Client: The target is a DUF551 domain-containing protein.

Target sequence: MTTIHELKEAILEMEKVAHEWEQQAWEAYAQADADFYEEIAGQYRIAAACCWEKLERLEAGDGWFRPEKGELPPDAGTVIAIVSGSPADGITLMGSYQTASYFANNPADWVIDEWPEWENPTVHCWQPTPEAPEEVKKKIQEIWDKIAAGEQV

Starting minibinder: VKIEEKIEERREIFQKILQQIKKFPPLIIHLLDDGEVDVLLDIFKNILEAAYEYFKDFIKEEEKEE

Backbone model:
Amino acid sequence: MTTIHELKEAILEMEKVAHEWEQQAWEAYAQADADFYEEIAGQYRIAAACCWEKLERLEAGDGWFRPEKGELPPDAGTVIAIVSGSPADGITLMGSYQTASYFANNPADWVIDEWPEWENPTVHCWQPTPEAPEEVKKKIQEIWDKIAAGEQV
Amino acid sequence: VKIEEKIEERREIFQKILQQIKKFPPLIIHLLDDGEVDVLLDIFKNILEAAYEYFKDFIKEEEKEE
């Protein structure tokens, strides 16, 4: 999961930064300098712990975020969502997997990619789009390069 | 000479703090919900406040030594 991976990397970086400030404090000649460096390190340790707490919630969960709990994706970012409702006359979706985007502007709303005119869809949960495998990304880039060069794909 | 070395050391520490503060909000803000972002913004505020008091006191101390 991209969000879990990014969160782990952020935690490791914050812990690395905290460790570096702790080393600076250990090497400081003046106690006032040491106390200052330790204070900075402490703030990064607290930040890492907050991120660790979120990571534990994500890993304990089913991998889905709940809008009703205030868990919303980045503005305009495309996600995978499970949605329900009636996007058009004669069509009913019940727990349908859809690509969607959340717009945090006023008014805030969800846009379902297949049904962009659908007003007020029920979005039950969402997750980030997974990263494509590297070999697939390379194949896609090769196709794009051919299109850009005017070649038939 | 010794004073110049302490001034340069302080500049390096200050730049390190600023680079870290510039670095982390973009890495974090998209990973967290609003309540969690507020907590982390308070943490960076605490770092900036500590830096202000530290460098303010250092400048006064160095001026007395001259």
């Amino acid at each position: 999961m991209t969000t879990i991976h990014e969160l782990k990397e952020a935690i490791l970086e914050m812990e690395k930064v905290a460790h570096e400030w702790e080393q600076q404090a250990w090497e400081a000649y003046a106690q006032a300098d040491a106390d200052f460096y330790e204070e900075i390190a402490g703030q990064y340790r607290i930040a890492a712990a907050c991120c660790w707490e979120k990571l534990e919630r994500l890993e304990a969960g089913d991998g889905w975020f709940r809008p009703e709990k205030g868990e919303l994706p980045p503005d305009a970012g495309t996600v995978i969502a499970i949605v329900s409702g009636s996007p058009a006359d004669g069509i009913t979706l019940m727990g349908s997997y859809q690509t969607a985007s959340y717009f945090a502007n006023n008014p805030a709303d969800w846009v379902i990619d297949e049904w962009p005119e659908w007003e007020n869809p029920t979005v039950h949960c969402w997750q980030p789009t997974p990263e494509a495998p590297e070999e697939v990304k390379k194949k896609i880039q090769e196709i794009w390069d051919k299109i850009a060069a005017g070649e038939q794909v | 000479v010794k004073i110049e070395e302490k001034i340069e050391e302080r500049r390096e520490i200050f730049q390190k703090i600023l680079q870290q503060i510039k670095k982390f909000p973009p890495l974090i803000i998209h990973l967290l919900d609003d309540g969690e972002v507020d907590v982390l913004l308070d943490i960076f505020k605490n770092i900036l406040e500590a830096a202000y008091e530290y460098f303010k006191d250092f400048i006064k101390e160095e001026e007395k030594e001259e």

All structures and outcomes here are computed predictions, not measurements. What does Lys16Ile + Ile21Val + Phe24Leu + Leu40Val do to the binder?

Consultant: Predicted affinity falls sharply. The smaller Leu24 keeps target Tyr44 but loses Glu13, Met14 and Val17, and Val40 no longer reaches target Ala47. Binder Arg10 also loses its salt bridge to target Asp33. No single mutation can be blamed.

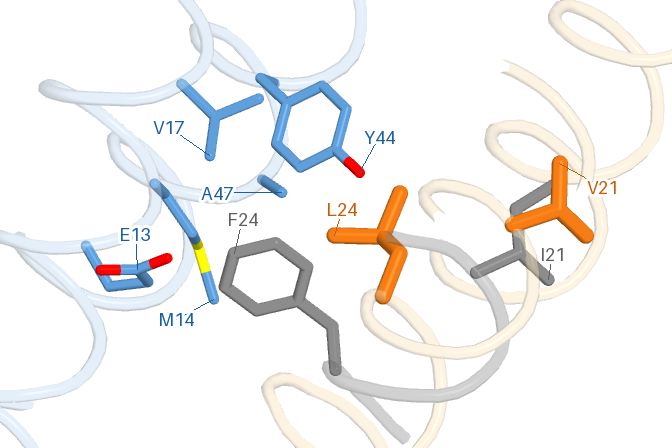
Phe24Leu and Ile21Val near target Glu13, Met14 and Tyr44, with old side chains gray, new ones orange and target residues blue. Dashes in these pictures mark polar contacts in a single prediction; the discussion ignores those that don't recur across predictions.

Client: Back on the starting sequence, what about Gln20Val + Phe24Tyr + Ala50Ser?

Consultant: This is expected to be a far weaker binder, with no reliable placement on the target. Valine cannot make Gln20's hydrogen bond to target Trp21, which may contribute.

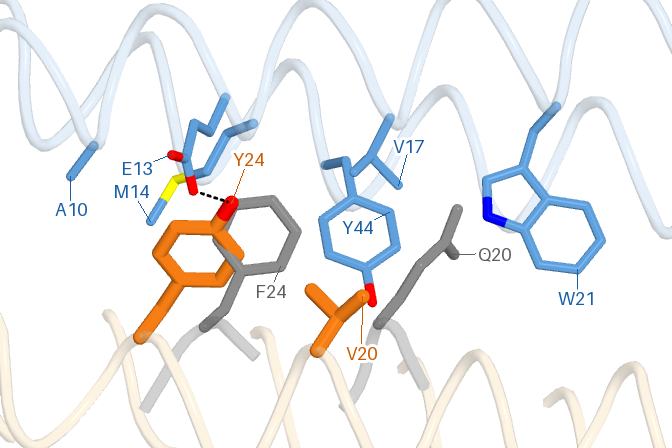
Phe24Tyr and Gln20Val near target Val17, Trp21 and Tyr44.

Client: And Leu32Phe + Glu36Asp + Ile43Leu?

Consultant: That step is predicted to weaken binding. Phe32 adds contact with target Leu7 and Cys51, but the shorter Asp36 loses target Lys54 while keeping Arg57, and Leu43 loses target Gln43.

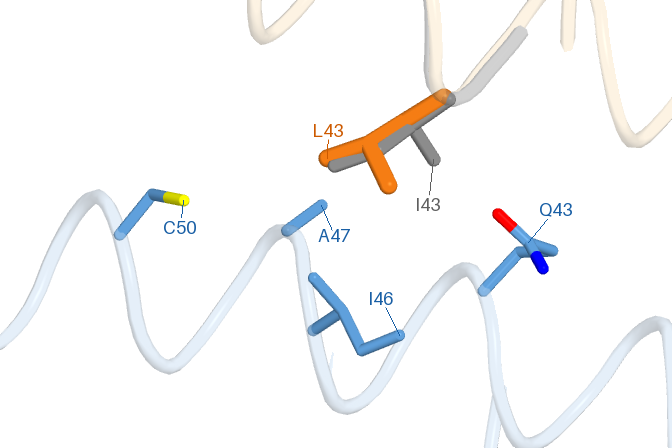
Ile43Leu beside target Gln43, Ile46 and Ala47.

Client: How does Ile17Val + Ile28Met + Asn46Leu fare?

Consultant: It is expected to reduce affinity greatly. Val17 retains target Trp21 but falls short of Phe36 and Ile40, and nonpolar Leu46 gives up the hydrogen bond to target Gln43.

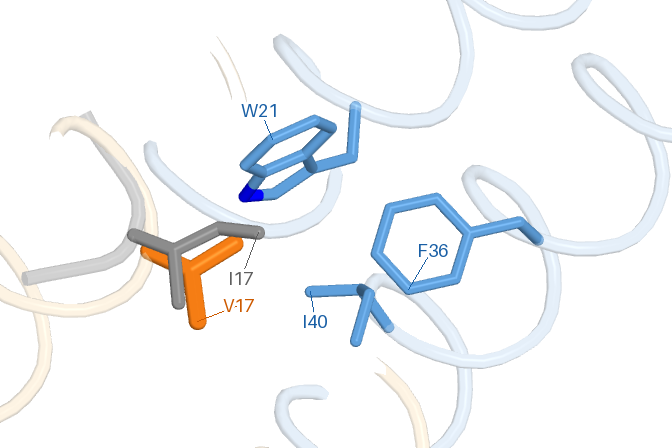
Ile17Val with target Trp21, Phe36 and Ile40.

Client: What about Ile13Glu + Ile28Phe + Ile43Glu?

Consultant: Predicted affinity falls steeply, and no dependable complex emerges. Burying charge may be the problem, since Ile13 lay against target Trp21 and Tyr37, and Ile43 against target Ile46 and Ala47.

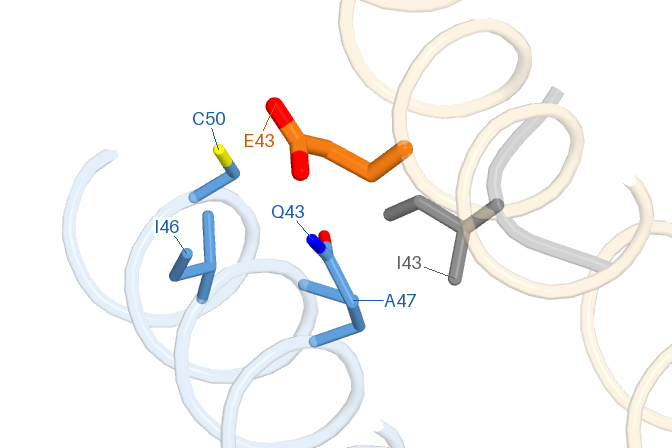
Ile43Glu beside target Gln43, Ile46 and Ala47.

Client: And Ile21Val + Phe24Leu + Ile43Ala?

Consultant: This step is predicted to strengthen binding and gives the new parent sequence. Leu24 and Ala43 touch less of the target, and binder Lys23 loses its salt bridge to target Glu13. However, binder Glu36 and Val39 now meet target Cys50, and Ile47 reaches target Ile40. A small residue at 43 may let the second helix settle closer.

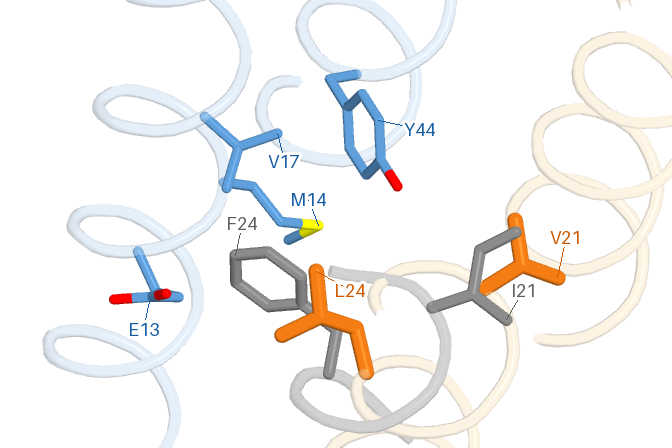
Phe24Leu and Ile21Val near target Glu13, Met14 and Tyr44.

Client: From there, Val1Ser + Leu18Gln + Leu40Val + Ala50Leu?

Consultant: Predicted affinity rises, and this becomes the parent sequence. Leu50 rests against target Phe36, Glu39 and Ile40, which alanine only grazed, plausibly filling a gap. Val40 touches target Ala47 and Cys50, and binder Gln20 gains a hydrogen bond to target Tyr44. Ser1 and Gln18 make no lasting contact.

The parent sequence now holds every mutation from the first step except Lys16Ile, so either that one was costly or the others depend on their surroundings.

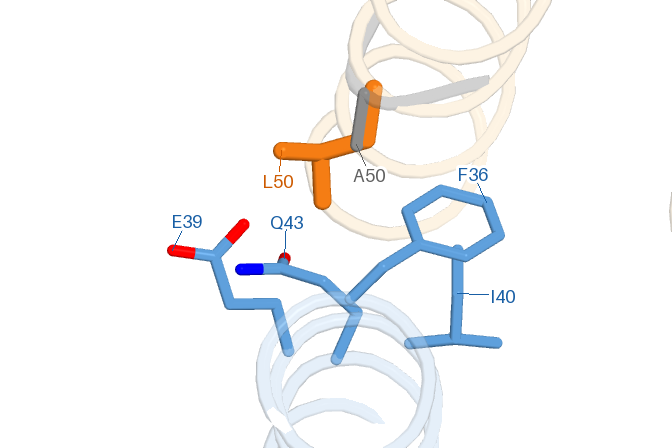
Ala50Leu with target Phe36, Glu39 and Ile40.

Client: What does Ile13Leu + Gln20Ala + Phe44Tyr + Ile47Leu do?

Consultant: It is predicted to diminish binding severely, leaving the binder's position uncertain. Alanine cannot supply Gln20's hydrogen bonds, and reshaping binder positions 44 and 47 may disturb the fit around target Tyr44.

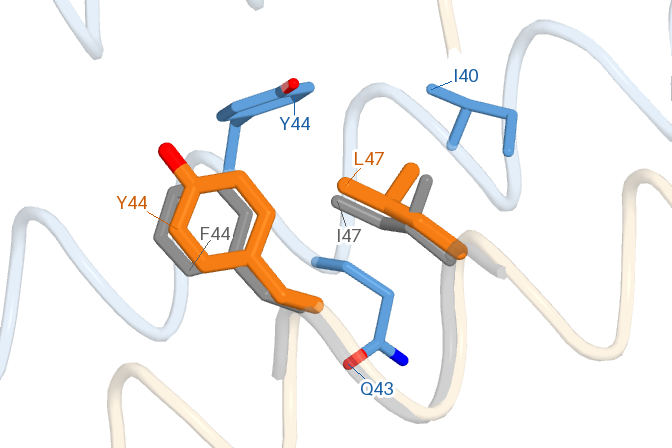
Ile47Leu and Phe44Tyr overlaid on the parent pose, near target Ile40, Gln43 and Tyr44.

Client: And Ile13Val + Ile28Val + Ala51Leu?

Consultant: Predicted affinity is essentially unchanged, so the parent sequence stays. Val13 preserves contact with target Trp21 and Tyr37, Val28 trades target Met14 for Cys51, and Leu51 only brushes target Phe36, as alanine did.

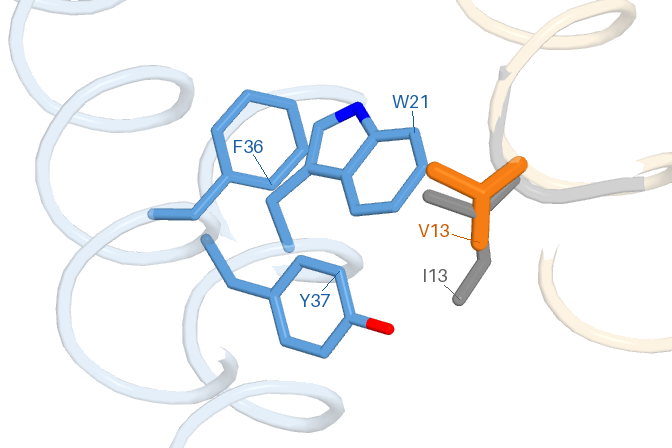
Ile13Val with target Trp21, Phe36 and Tyr37.

Client: How about Val21Ile + Asp33Ser + Leu50Phe + Tyr54Trp?

Consultant: This is expected to be a weaker binder. Ser33 forfeits a salt bridge to target Lys54. Trp54 still hydrogen-bonds to target Asp33 but no longer packs against it. Phe50 adds target Gln43, apparently without compensating.

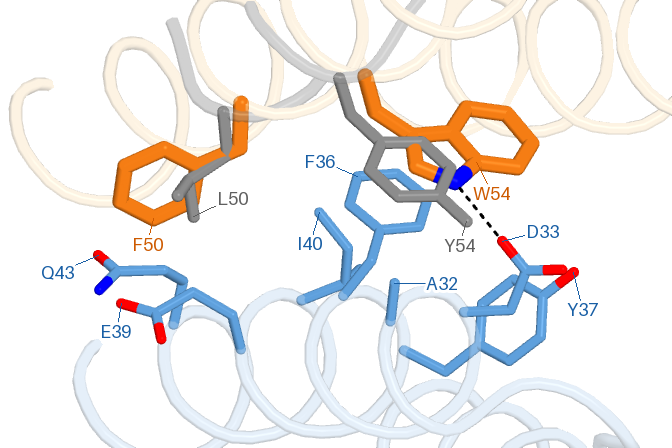
Leu50Phe and Tyr54Trp near target Asp33, Phe36 and Gln43.

Client: What of Gln20Leu + Ile47Tyr + Leu50Lys?

Consultant: Binding is predicted to weaken drastically, with no trustworthy bound structure. Possible causes are the loss of Gln20's hydrogen bonds and the added bulk and charge beside target Ile40.

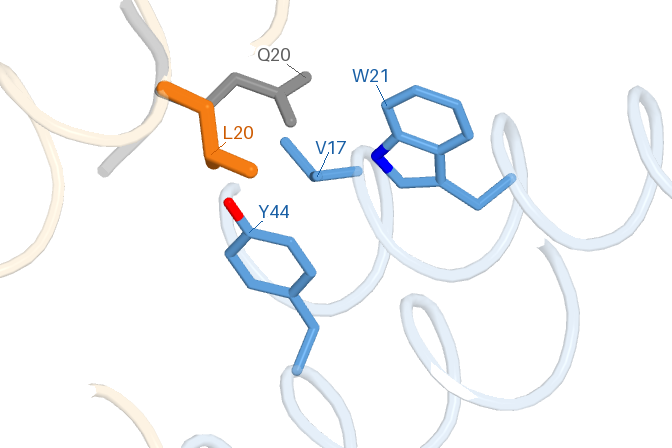
Gln20Leu overlaid on the parent pose, near target Val17, Trp21 and Tyr44.

Client: And Ile13Phe + Ile28Tyr + His30Lys + Leu32Ala?

Consultant: Predicted affinity falls a long way, and the binder finds no clear placement. The new rings may crowd target Trp21 and Met14, while alanine probably cannot replace Leu32 against target Cys51 and Lys54.

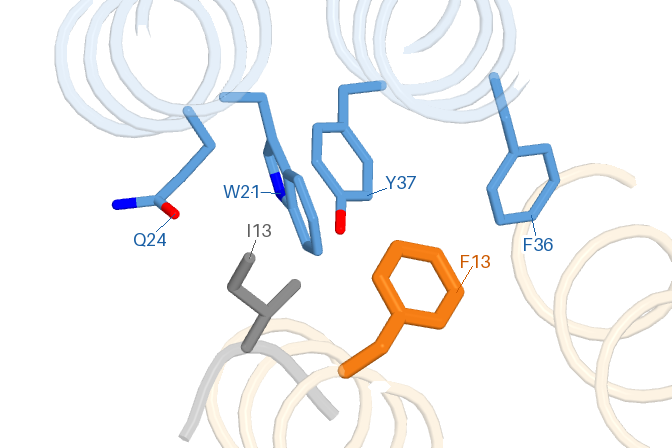
Ile13Phe with target Trp21, Gln24, Phe36 and Tyr37.

Client: What happens with Leu31Val + Phe44Trp + Tyr54Thr + Phe55Asn?

Consultant: The step is expected to reduce affinity substantially. Trp44 gains target Met14 and Ala47, but Thr54 loses the hydrogen bond to target Asp33, Asn55 leaves target Phe36, and Val31 exchanges target Glu6 and Leu7 for Thr3.

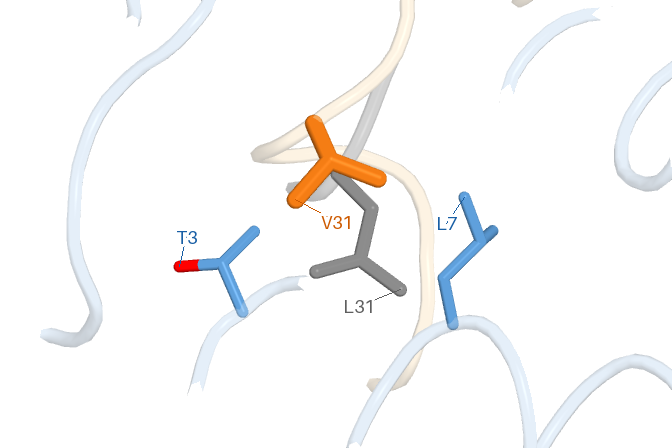
Leu31Val beside target Thr3 and Leu7.

Client: And Leu24Val + Glu36Tyr + Ile47Leu + Tyr54Ile?

Consultant: A much weaker binder is expected, without a credible docked arrangement. Tyrosine lacks the charge that pairs Glu36 with target Lys54 and Arg57, and isoleucine lacks Tyr54's hydroxyl; either could matter.

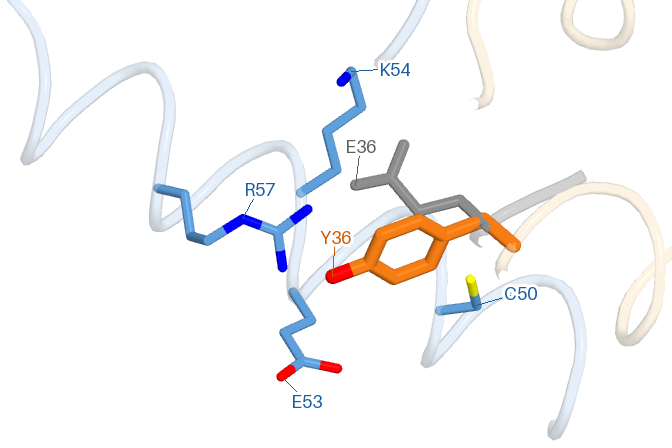
Glu36Tyr overlaid on the parent pose, near target Cys50, Lys54 and Arg57.

Client: How does Ile17Gln + Glu36Gln + Ile47Ala + Leu50Phe do?

Consultant: It is predicted to diminish binding greatly. Neutral Gln36 hydrogen-bonds to the backbone of target Cys50 but loses the salt bridges. Hydrophobic coverage also shrinks: Gln17 leaves target Phe36, and Ala47 loses target Ile40 and Tyr44.

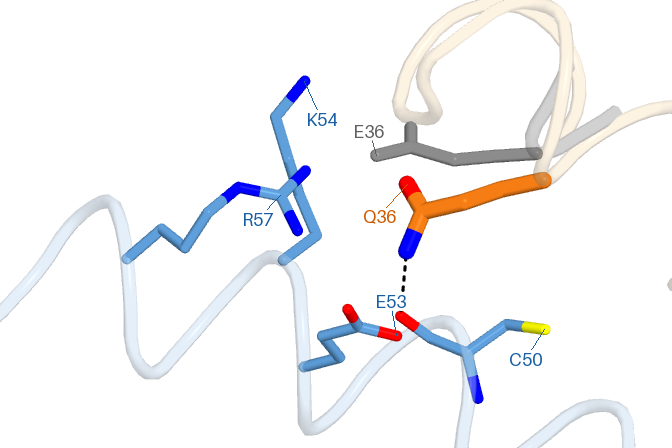
Glu36Gln with target Cys50, Lys54 and Arg57.

Client: What about Gln20Asn + Leu24Arg + Leu32Gly + Asp33Gly?

Consultant: Predicted affinity falls heavily, and the complex is too uncertain to read contacts from. The glycines remove side chains that met target Cys51 and Lys54 and may loosen the loop. Asn20 may be too short for glutamine's hydrogen bonds.

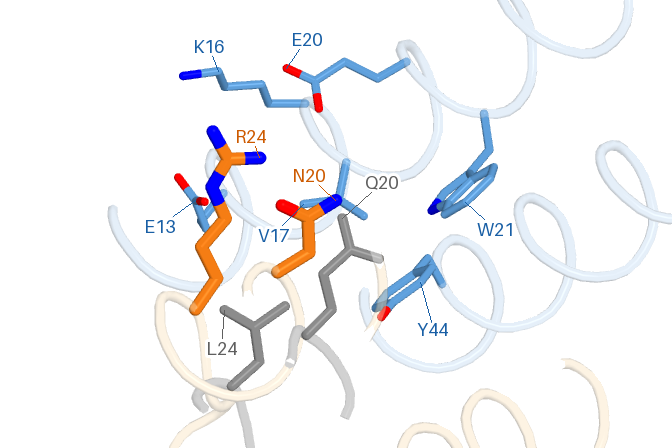
Gln20Asn and Leu24Arg overlaid on the parent pose, near target Glu13, Trp21 and Tyr44.

Client: And Lys16Glu + Ile28Ala + Tyr54Phe?

Consultant: These mutations are predicted to weaken binding sharply. Phe54 keeps its packing but, lacking a hydroxyl, cannot hydrogen-bond to target Asp33. Ala28 only skims target Met14. Glu16 still touches target Trp21, so the contacts say little about that charge reversal.

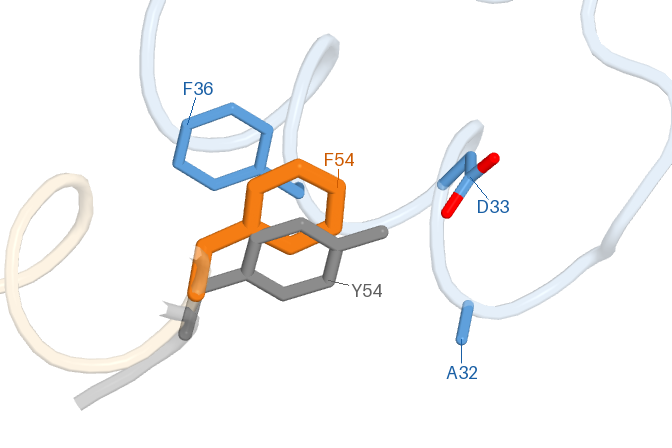
Tyr54Phe beside target Ala32, Asp33 and Phe36.

Client: What does Ile28Ser + Leu50Lys + Glu63Arg give?

Consultant: It is expected to be a far weaker binder. Ser28 shifts from target Met14 to Leu7, and Lys50 keeps target Glu39 but loses Phe36 and Ile40, suggesting that these sites prefer nonpolar partners. Arg63 makes no stable target contact.

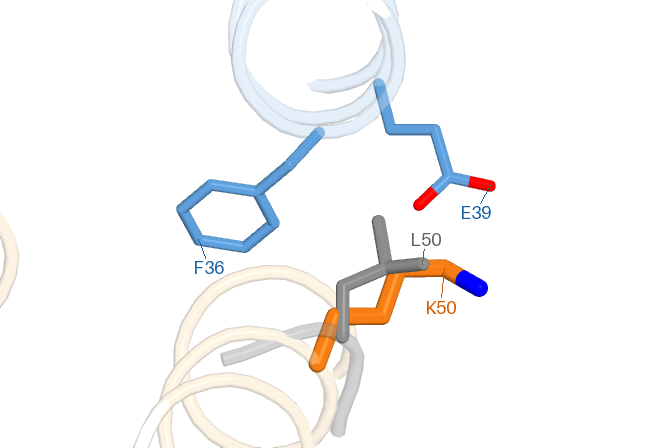
Leu50Lys with target Phe36 and Glu39.

Client: Which design comes out best overall?

Consultant: The one carrying Val1Ser + Leu18Gln + Ile21Val + Phe24Leu + Leu40Val + Ile43Ala + Ala50Leu. Together these are expected to enhance affinity over the start, and the interface is modelled with confidence.

Final sequence: SKIEEKIEERREIFQKIQQQVKKLPPLIIHLLDDGEVDVVLDAFKNILELAYEYFKDFIKEEEKEE

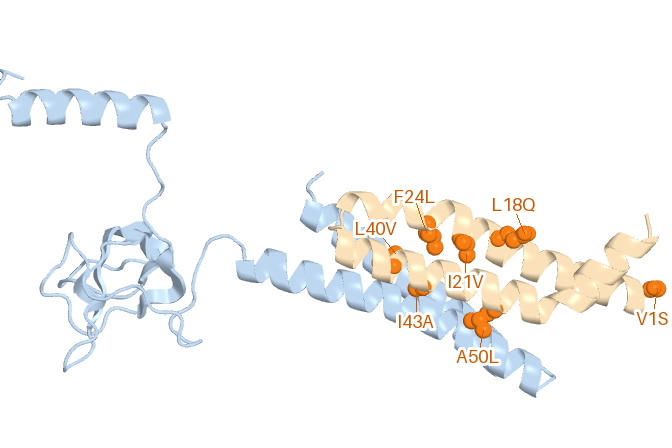
The final complex, with the target pale blue, the binder pale orange and side chains that differ from the start as orange spheres.

Client: So what does this target want from a binder?

Consultant: Mutations always come in groups here, so each preference is an inference. The predictions favor closely fitted hydrophobic side chains along the target's helices: binder Ile13 and Ile17 on target Trp21, Ile28 on target Met14, Leu24, Phe44 and Ile47 around target Tyr44, and Leu50 and Phe55 on target Phe36. Smaller Val40 and Ala43 suit this arrangement, and valine appears tolerated at binder positions 13 and 28.

They also favor keeping the binder's polar anchors: Gln20 hydrogen-bonded to target Trp21 and Tyr44, Asn46 to target Gln43, and Tyr54 to target Asp33. The binder's own Asp33 and Glu36 supply negative charge opposite target Lys54, with Glu36 also reaching target Arg57.

On the binder, they argue against replacing Gln20 or Ile47, shortening Ile17, or altering Glu36 or Tyr54. Also disfavored are charge at 13, 43 or 50, aromatic rings at 13, 28 or 50, and very small residues at 28.